Designing a nanobody against an actinomycete DNA helicase

How does a binder grip a surface where greasy and charged groups sit side by side? That was the problem posed by this site on ATP-dependent DNA helicase II from Actinomycetes. Its strands and loops mixed leucines, prolines and valines, which favor burial, with arginines and aspartates, which need water or a polar partner.

Here is the target, possibly a single domain of the protein: MKPPRAARRRHLPTSPFEPPPPAPPVKVFDVADRVTHDKYGLGRVTEVEAHAVLVDFGARTVRILAPYAKLFPL

And here is the starting nanobody: QLQLVESGGGLVQAGGSLRLSCTASGSVSGMGWFRQGPGKEREFVASIKVKNGNTYYVDSVKGRFTISRDNAKNTLYLQMNSLKSEDTAVYYCAADDLGKPNSPPHWGKGTRVTVSS

Here is the predicted structure of the unmutated complex.
């Protein structure tokens, strides 16, 4: 019985060895900050927790976890 | 009432550059640029906090766009380099009123940027 996968598989010609990327800057938010979210739109920070913020987007308040990749201050 | 006056939009070829400006009529705590492409919802592009000068960018424009502010002129700039067809949009200036943090943000009328191939 033949093996189910190809007998030869090409790897990429080089295996890149890169230094790790620098740590991204830590985003910091304060209560009352005007913010925008890629999905939820414009909102206002109502509460700040150690690793999350609560944001009022009008229709509802959403808890957003660090590192806040899709949340930006205005 | 805080007003925002935008300028600098136009037609530019892919790979080209354009600089947008937005002048605010009063004190602001933050300013930013948003854009709305054809058939799309308005999306965040870049912002700057007036208090500390910190800048923020959506990933798709990092390294190509630079936001800056001239405090003396109360004017926000967006330098757009290496423009791509997907950057075609109406670009809106937005600002948060320094003295009224509970008010809705203020928006400009928008300036159209068209990137042709």
């Amino acid at each position: 019985m033949k093996p189910p996968r190809a007998a030869r598989r090409r790897h990429l010609p080089t295996s890149p060895f890169e230094p790790p990327p620098p740590a991204p800057p830590v985003k910091v938010f304060d209560v009352a900050d005007r913010v925008t979210h890629d999905k939820y739109g414009l909102g206002r920070v109502t509460e700040v927790e150690a690793h999350a913020v609560l944001v009022d987007f009008g229709a509802r308040t959403v808890r957003i976890l660090a590192p806040y990749a899709k949340l930006f201050p205005l | 009432q805080l007003q925002l006056v935008e300028s600098g939009g136009g037609l530019v070829q892919a790979g080209g550059s354009l600089r947008l400006s937005c002048t605010a009529s009063g004190s602001v705590s933050g300013m930013g640029w948003f854009r709305q492409g054809p058939g799309k919802e308005r999306e965040f592009v870049a912002s700057i906090k007036v208090k500390n000068g910190n800048t923020y960018y959506v990933d798709s424009v990092k390294g190509r766009f630079t936001i800056s502010r001239d405090n003396a002129k109360n004017t926000l700039y967006l330098q757009m380099n290496s423009l791509k067809s997907e950057d075609t949009a109406v670009y809106y200036c937005a600002a948060d009123d320094l003295g009224k943090p509970n008010s809705p943000p203020h928006w400009g009328k928008g300036t159209r940027v068209t990137v042709s191939s």

Numbering runs sequentially along each chain, without an antibody scheme. Nothing was measured experimentally: every structure and binding effect was a computational prediction. At each step, a script made replacements in the best design so far, which we will call the baseline. The starting nanobody could not be placed reliably on the target.

1. We began with Ser47Leu, at the edge of the binder's CDR2 loop, and Ala94Tyr, at the base of CDR3. Neither original residue had contacts we could assign. The variant was expected to be a weaker binder and was dropped. Its placement was also uncertain, leaving no structural explanation.

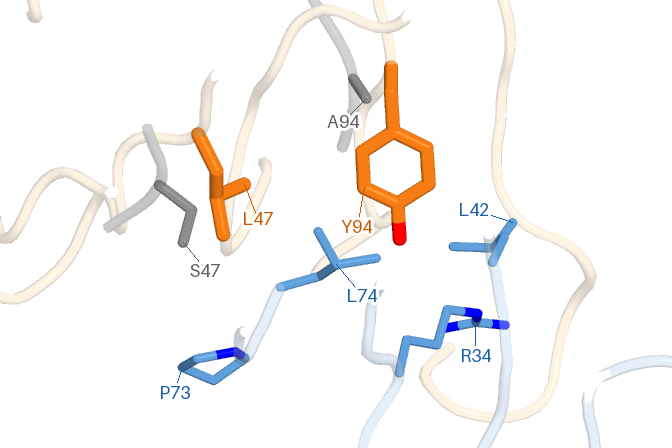
Ser47Leu and Ala94Tyr are shown with target Arg34, Leu42, Pro73 and Leu74, with old side chains gray, new ones orange and target residues blue. Only one of the repeated predictions is pictured each time, with dashes for its possible hydrogen bonds; the text counts only contacts that most of the models share.

2. Next came Lys49His in CDR2 and Pro101Tyr in CDR3, again at positions without known partners. Predicted binding weakened, so the starting sequence stayed. With no dependable model of the complex, we could not say why.

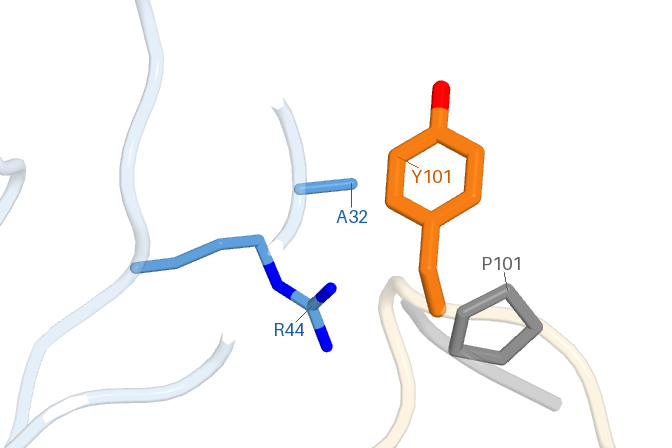
Pro101Tyr is shown with target Ala32 and Arg44.

3. Ser103Gly removed a small polar side chain, its contacts unknown, from CDR3. Expected binding was about the same, and the baseline stood. Glycine's extra backbone freedom did not by itself yield a defined binding position.

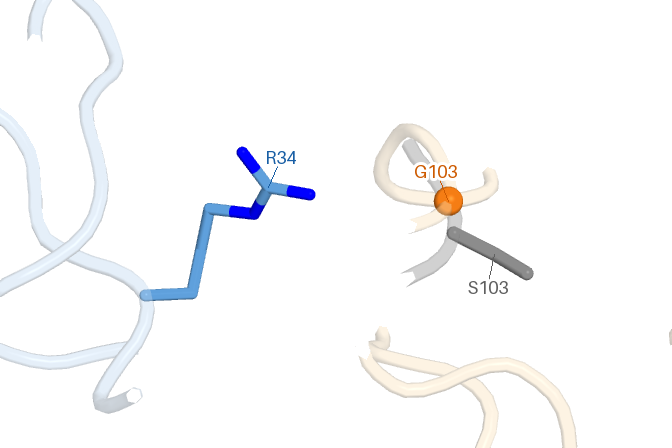
Ser103Gly is shown with target Arg34.

4. Tyr56Trp enlarged an aromatic ring just after CDR2, while Asp96Phe exchanged a CDR3 acid for a hydrophobic ring. Neither old residue had an established partner. The modelled interface improved, and both replacements entered the baseline. Now we had a defined complex: binder Trp56 lay against target Lys27 and Pro73, and binder Phe96 against target Arg34 and Leu74. The rings probably suited proline, leucine and the hydrocarbon stems of the charged residues, although this step could not divide the credit.

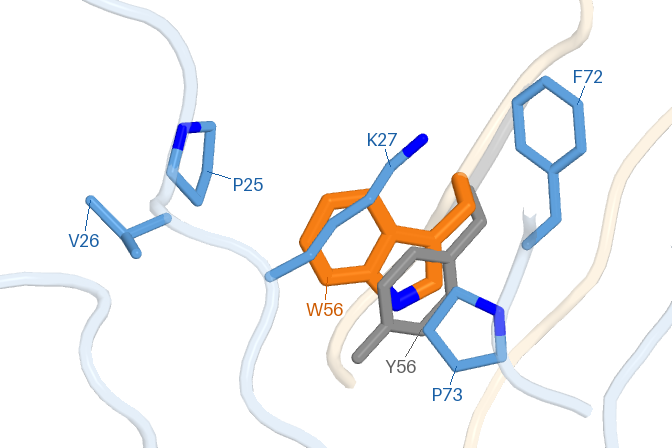
Tyr56Trp is shown in superposition with target Pro25, Val26, Lys27, Phe72 and Pro73.

5. Lys49Met came together with Trp56Gln. The lysine had rested on target Leu74 and hydrogen-bonded to its backbone, while the tryptophan had covered target Lys27 and Pro73. The result was expected to be a much weaker binder and was discarded. It no longer had a reliable placement. Losing the lysine's donor group, the broad ring, or both could have been responsible.

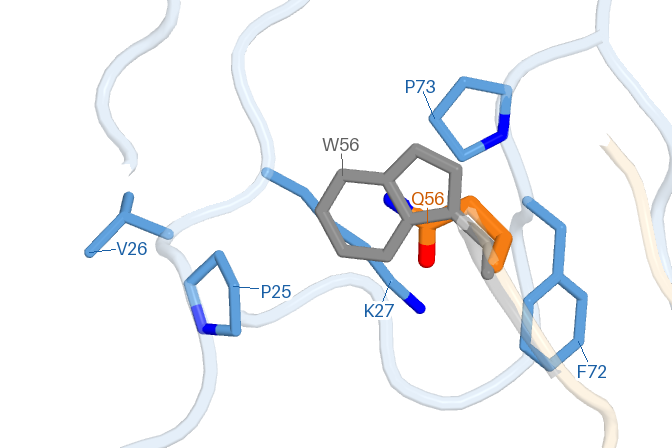
Trp56Gln is shown in superposition with target Pro25, Val26, Lys27, Phe72 and Pro73.

6. Phe96Asp restored the original acid where the ring had met target Arg34 and Leu74. The modelled interface deteriorated, so phenylalanine stayed. Even with binder Trp56 present, the complex became uncertain. This single replacement isolated a contribution from the phenylalanine, most likely the burial of nonpolar surface.

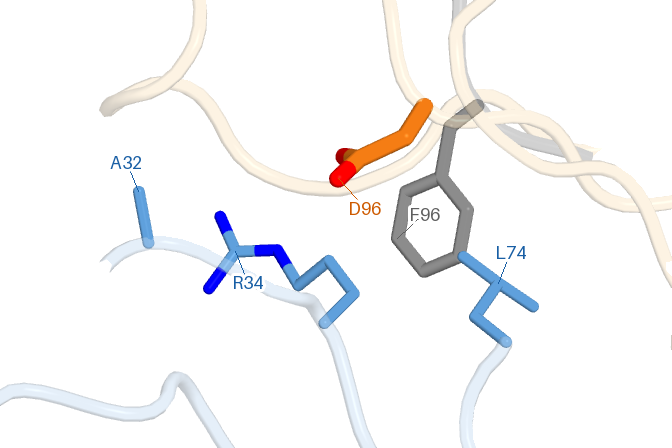
Phe96Asp is shown with target Ala32, Arg34 and Leu74.

7. Lys49Trp put an aromatic ring in place of the lysine that touched target Leu74 and bonded to its backbone. Predicted binding fell sharply, and the lysine was retained. The variant could not be positioned with confidence. Perhaps a rigid, neutral ring could not reproduce the reach and charge of a slender amine.

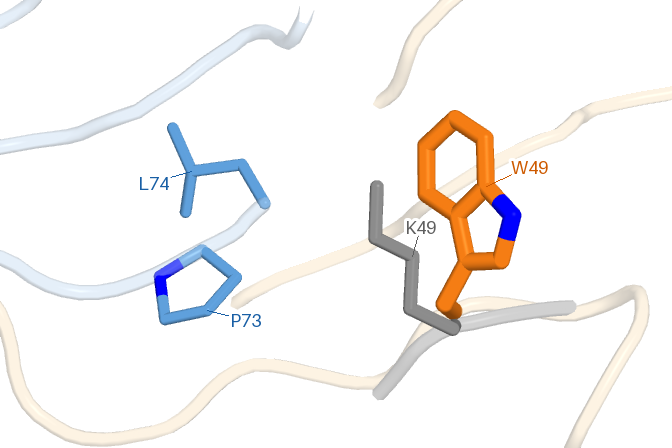
Lys49Trp is shown in superposition with target Pro73 and Leu74.

8. Ser47Lys was paired with Lys49Arg. Both old residues had leaned on target Leu74, with the serine bonding to the target backbone at Pro73 and the lysine at Leu74. The modelled interface deteriorated greatly, and neither replacement was kept. No trustworthy arrangement remained. Since position 49 stayed positive, crowding at 47 was a plausible cause, but the arginine could also have contributed.

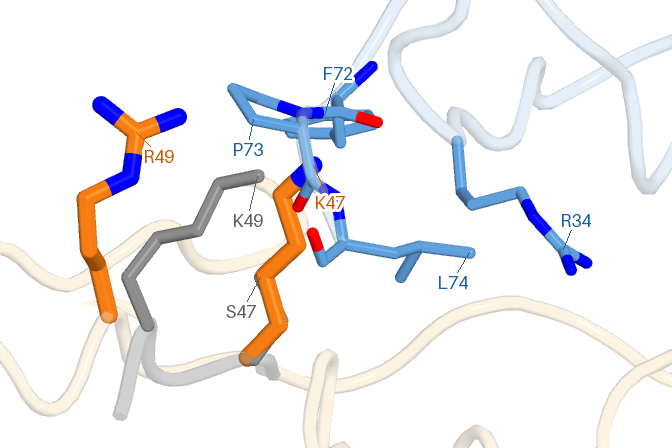
Ser47Lys and Lys49Arg are shown in superposition with target Arg34, Phe72, Pro73 and Leu74.

9. Lys100Asp and Pro101Gln changed neighbors in CDR3. The lysine had only grazed target Arg34, while the proline's backbone had hydrogen-bonded to target Arg34 and Arg44. The modelled interface was essentially unchanged, and we kept the existing baseline. Aspartate made the same glancing contact, and glutamine the same backbone bonds. This stretch apparently worked through its main chain, tolerating even a charge reversal.

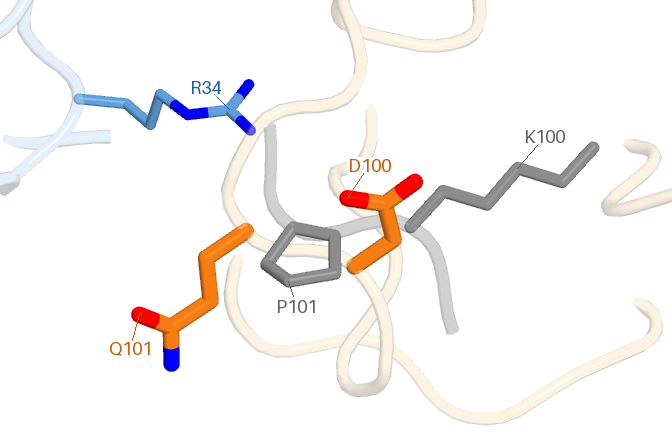
Lys100Asp and Pro101Gln are shown with target Arg34.

10. Ser103Gly returned, now with Pro105Ala, also in CDR3. The serine's backbone had bonded to target Arg34, and the proline had sat against target Leu42. This design was expected to be a much stronger binder, and both replacements were carried forward. Glycine kept the bond, while alanine scarcely reached the leucine. Binder Phe44 and Lys49 lost their packing against target Leu74, and binder Pro101 lost its bond to target Arg44. So the contacts did not explain the gain. The loop may have settled with less strain, though neither replacement could be credited alone.

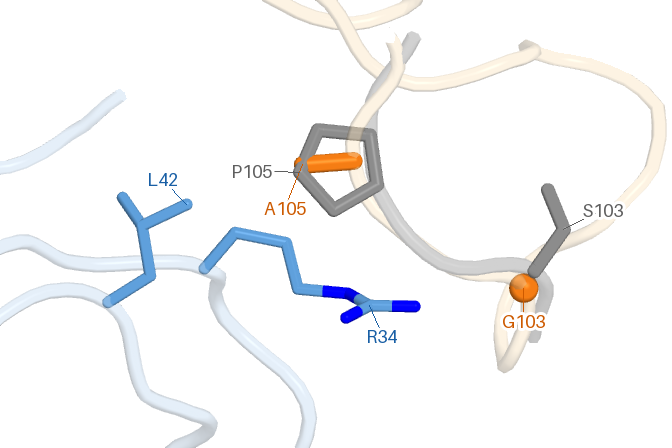
Ser103Gly and Pro105Ala are shown with target Arg34 and Leu42.

11. Ser47Asn and Gly103Ala each added a little bulk. The serine had bonded to the backbone of target Pro73 and touched target Leu74, and the glycine's backbone had bonded to target Arg34. A much weaker binder was predicted, so the baseline held. The binding position became uncertain, suggesting that at least one of these sites had little tolerance for a larger residue.

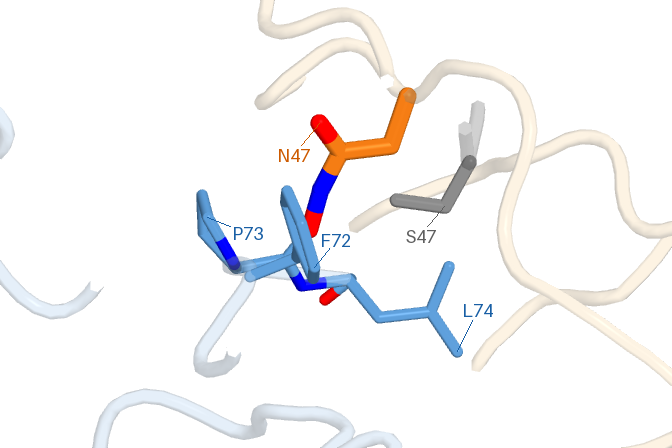
Ser47Asn is shown with target Phe72, Pro73 and Leu74.

12. Ile48Glu introduced an acid at the start of CDR2, where isoleucine had only brushed target Leu74. The modelled interface improved, and glutamate joined the baseline. Its own contact was just as marginal, but binder Lys49 regained its packing on target Leu74, and binder Lys51 gained a salt bridge to target Asp30. The benefit was probably indirect, through a repositioned loop.

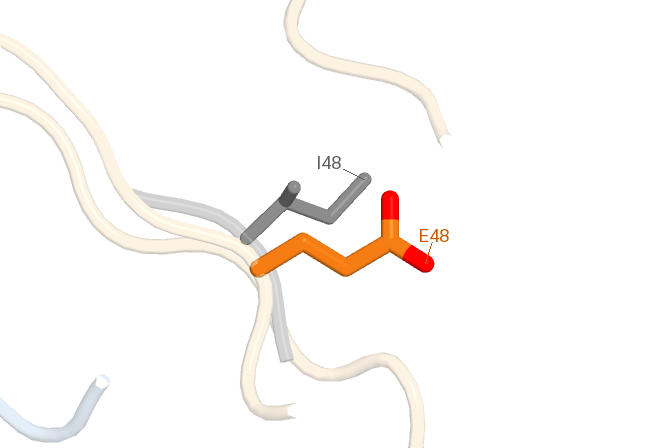
Ile48Glu is shown, with no target residue near enough to be drawn.

13. Trp56Tyr and Phe96Asp restored two starting residues. By now, the tryptophan spanned target Pro25, Val26, Lys27 and Pro73, and the phenylalanine met target Arg34 and Leu42. The modelled interface deteriorated severely, and the pair was rejected. Tyrosine reached only target Lys27 and Pro73. Aspartate formed salt bridges to target Arg34 and Arg44 but left target Leu42. Among other shifts, binder Pro101 and Asn102 lost their bonds to those arginines. Notice that the new salt bridges apparently could not make up for the lost packing and hydrogen bonds.

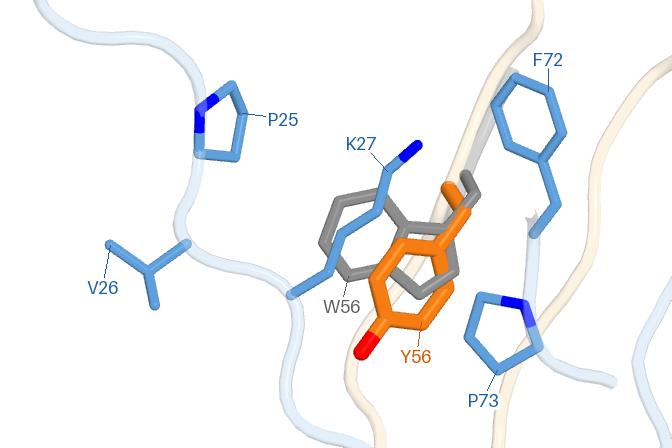
Trp56Tyr is shown with target Pro25, Val26, Lys27, Phe72 and Pro73.

14. Lys49Arg was combined with Gly103Thr. The lysine had paired with target Asp33 and rested on target Leu74, while the glycine's backbone had bonded to target Arg34. This variant was expected to be a weaker binder and was set aside. Arginine kept both contacts, adding packing on target Pro73 and a bond to the backbone of target Val28. Threonine, however, lost the bond to target Arg34, making it the likelier, though unproven, cause.

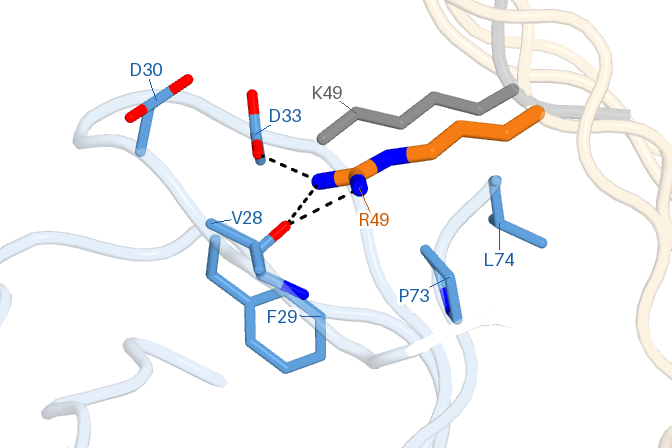
Lys49Arg is shown with target Val28, Asp33, Pro73 and Leu74.

15. Lys51Asn removed a CDR2 charge that had bridged to target Asp30 and Asp33. Predicted binding hardly moved, and the baseline kept its lysine. Asparagine made no lasting contact with the target, so those bridges probably contributed little overall, as often happens when water competes for exposed charges.

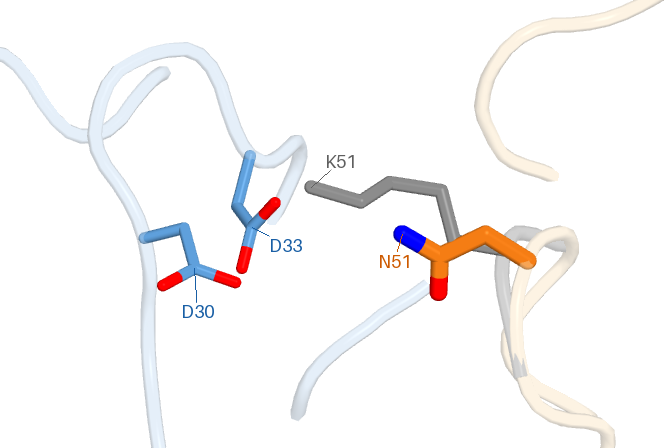
Lys51Asn is shown with target Asp30 and Asp33.

16. Gly103Tyr placed a ring where the glycine's backbone had bonded to target Arg34. The prediction was for a much weaker binder, and glycine remained. The complex could no longer be modelled reliably, plausibly because tyrosine crowded the loop or disfavored the shape that presented its backbone.

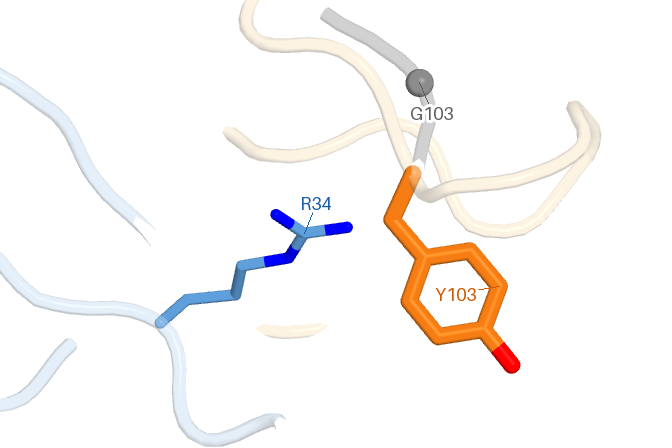
Gly103Tyr is shown with target Arg34.

The best design overall came from step 12 and carried Ile48Glu, Tyr56Trp, Asp96Phe, Ser103Gly and Pro105Ala. It had a confidently modelled interface and was expected to be a much stronger binder than the starting nanobody.

Here is its sequence: QLQLVESGGGLVQAGGSLRLSCTASGSVSGMGWFRQGPGKEREFVASEKVKNGNTWYVDSVKGRFTISRDNAKNTLYLQMNSLKSEDTAVYYCAAFDLGKPNGPAHWGKGTRVTVSS

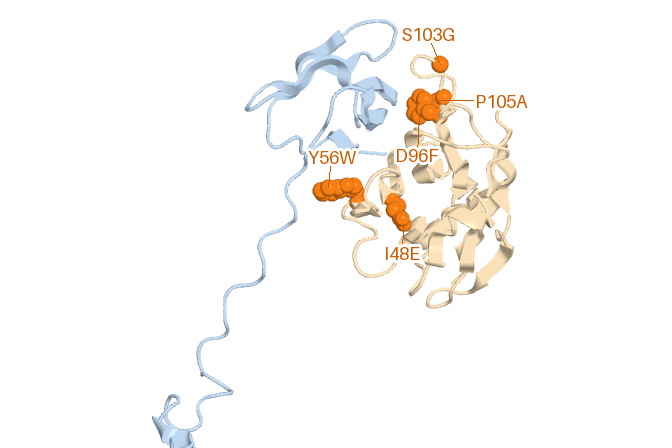
The whole final complex is shown with the target pale blue, the binder pale orange and the side chains that differ from the start as orange spheres.

So what did this target want? The predictions favored two aromatic anchors on the binder: tryptophan at 56, across target Pro25 to Lys27 and Pro73, and phenylalanine at 96, against target Arg34 and Leu42. Only the latter was tested alone. Binder Phe34, Phe44 and Trp107, never varied, completed the packing around target Thr36, Leu42 and Phe72.

Around those anchors, the predictions favored a small serine at binder position 47, bonded to the backbone of target Pro73, and lysine at 49, reaching target Asp33 and Leu74. Glutamate at 48 seemed to help indirectly. In CDR3, they favored glycine at 103 together with alanine at 105, and a backbone available to bond with target Arg34. The side chains at binder positions 51, 100 and 101 appeared to matter less. The models argued against bulk at 47 or 103, neutral replacements at 49, and trading the ring at 96 for an acid, even one that formed salt bridges.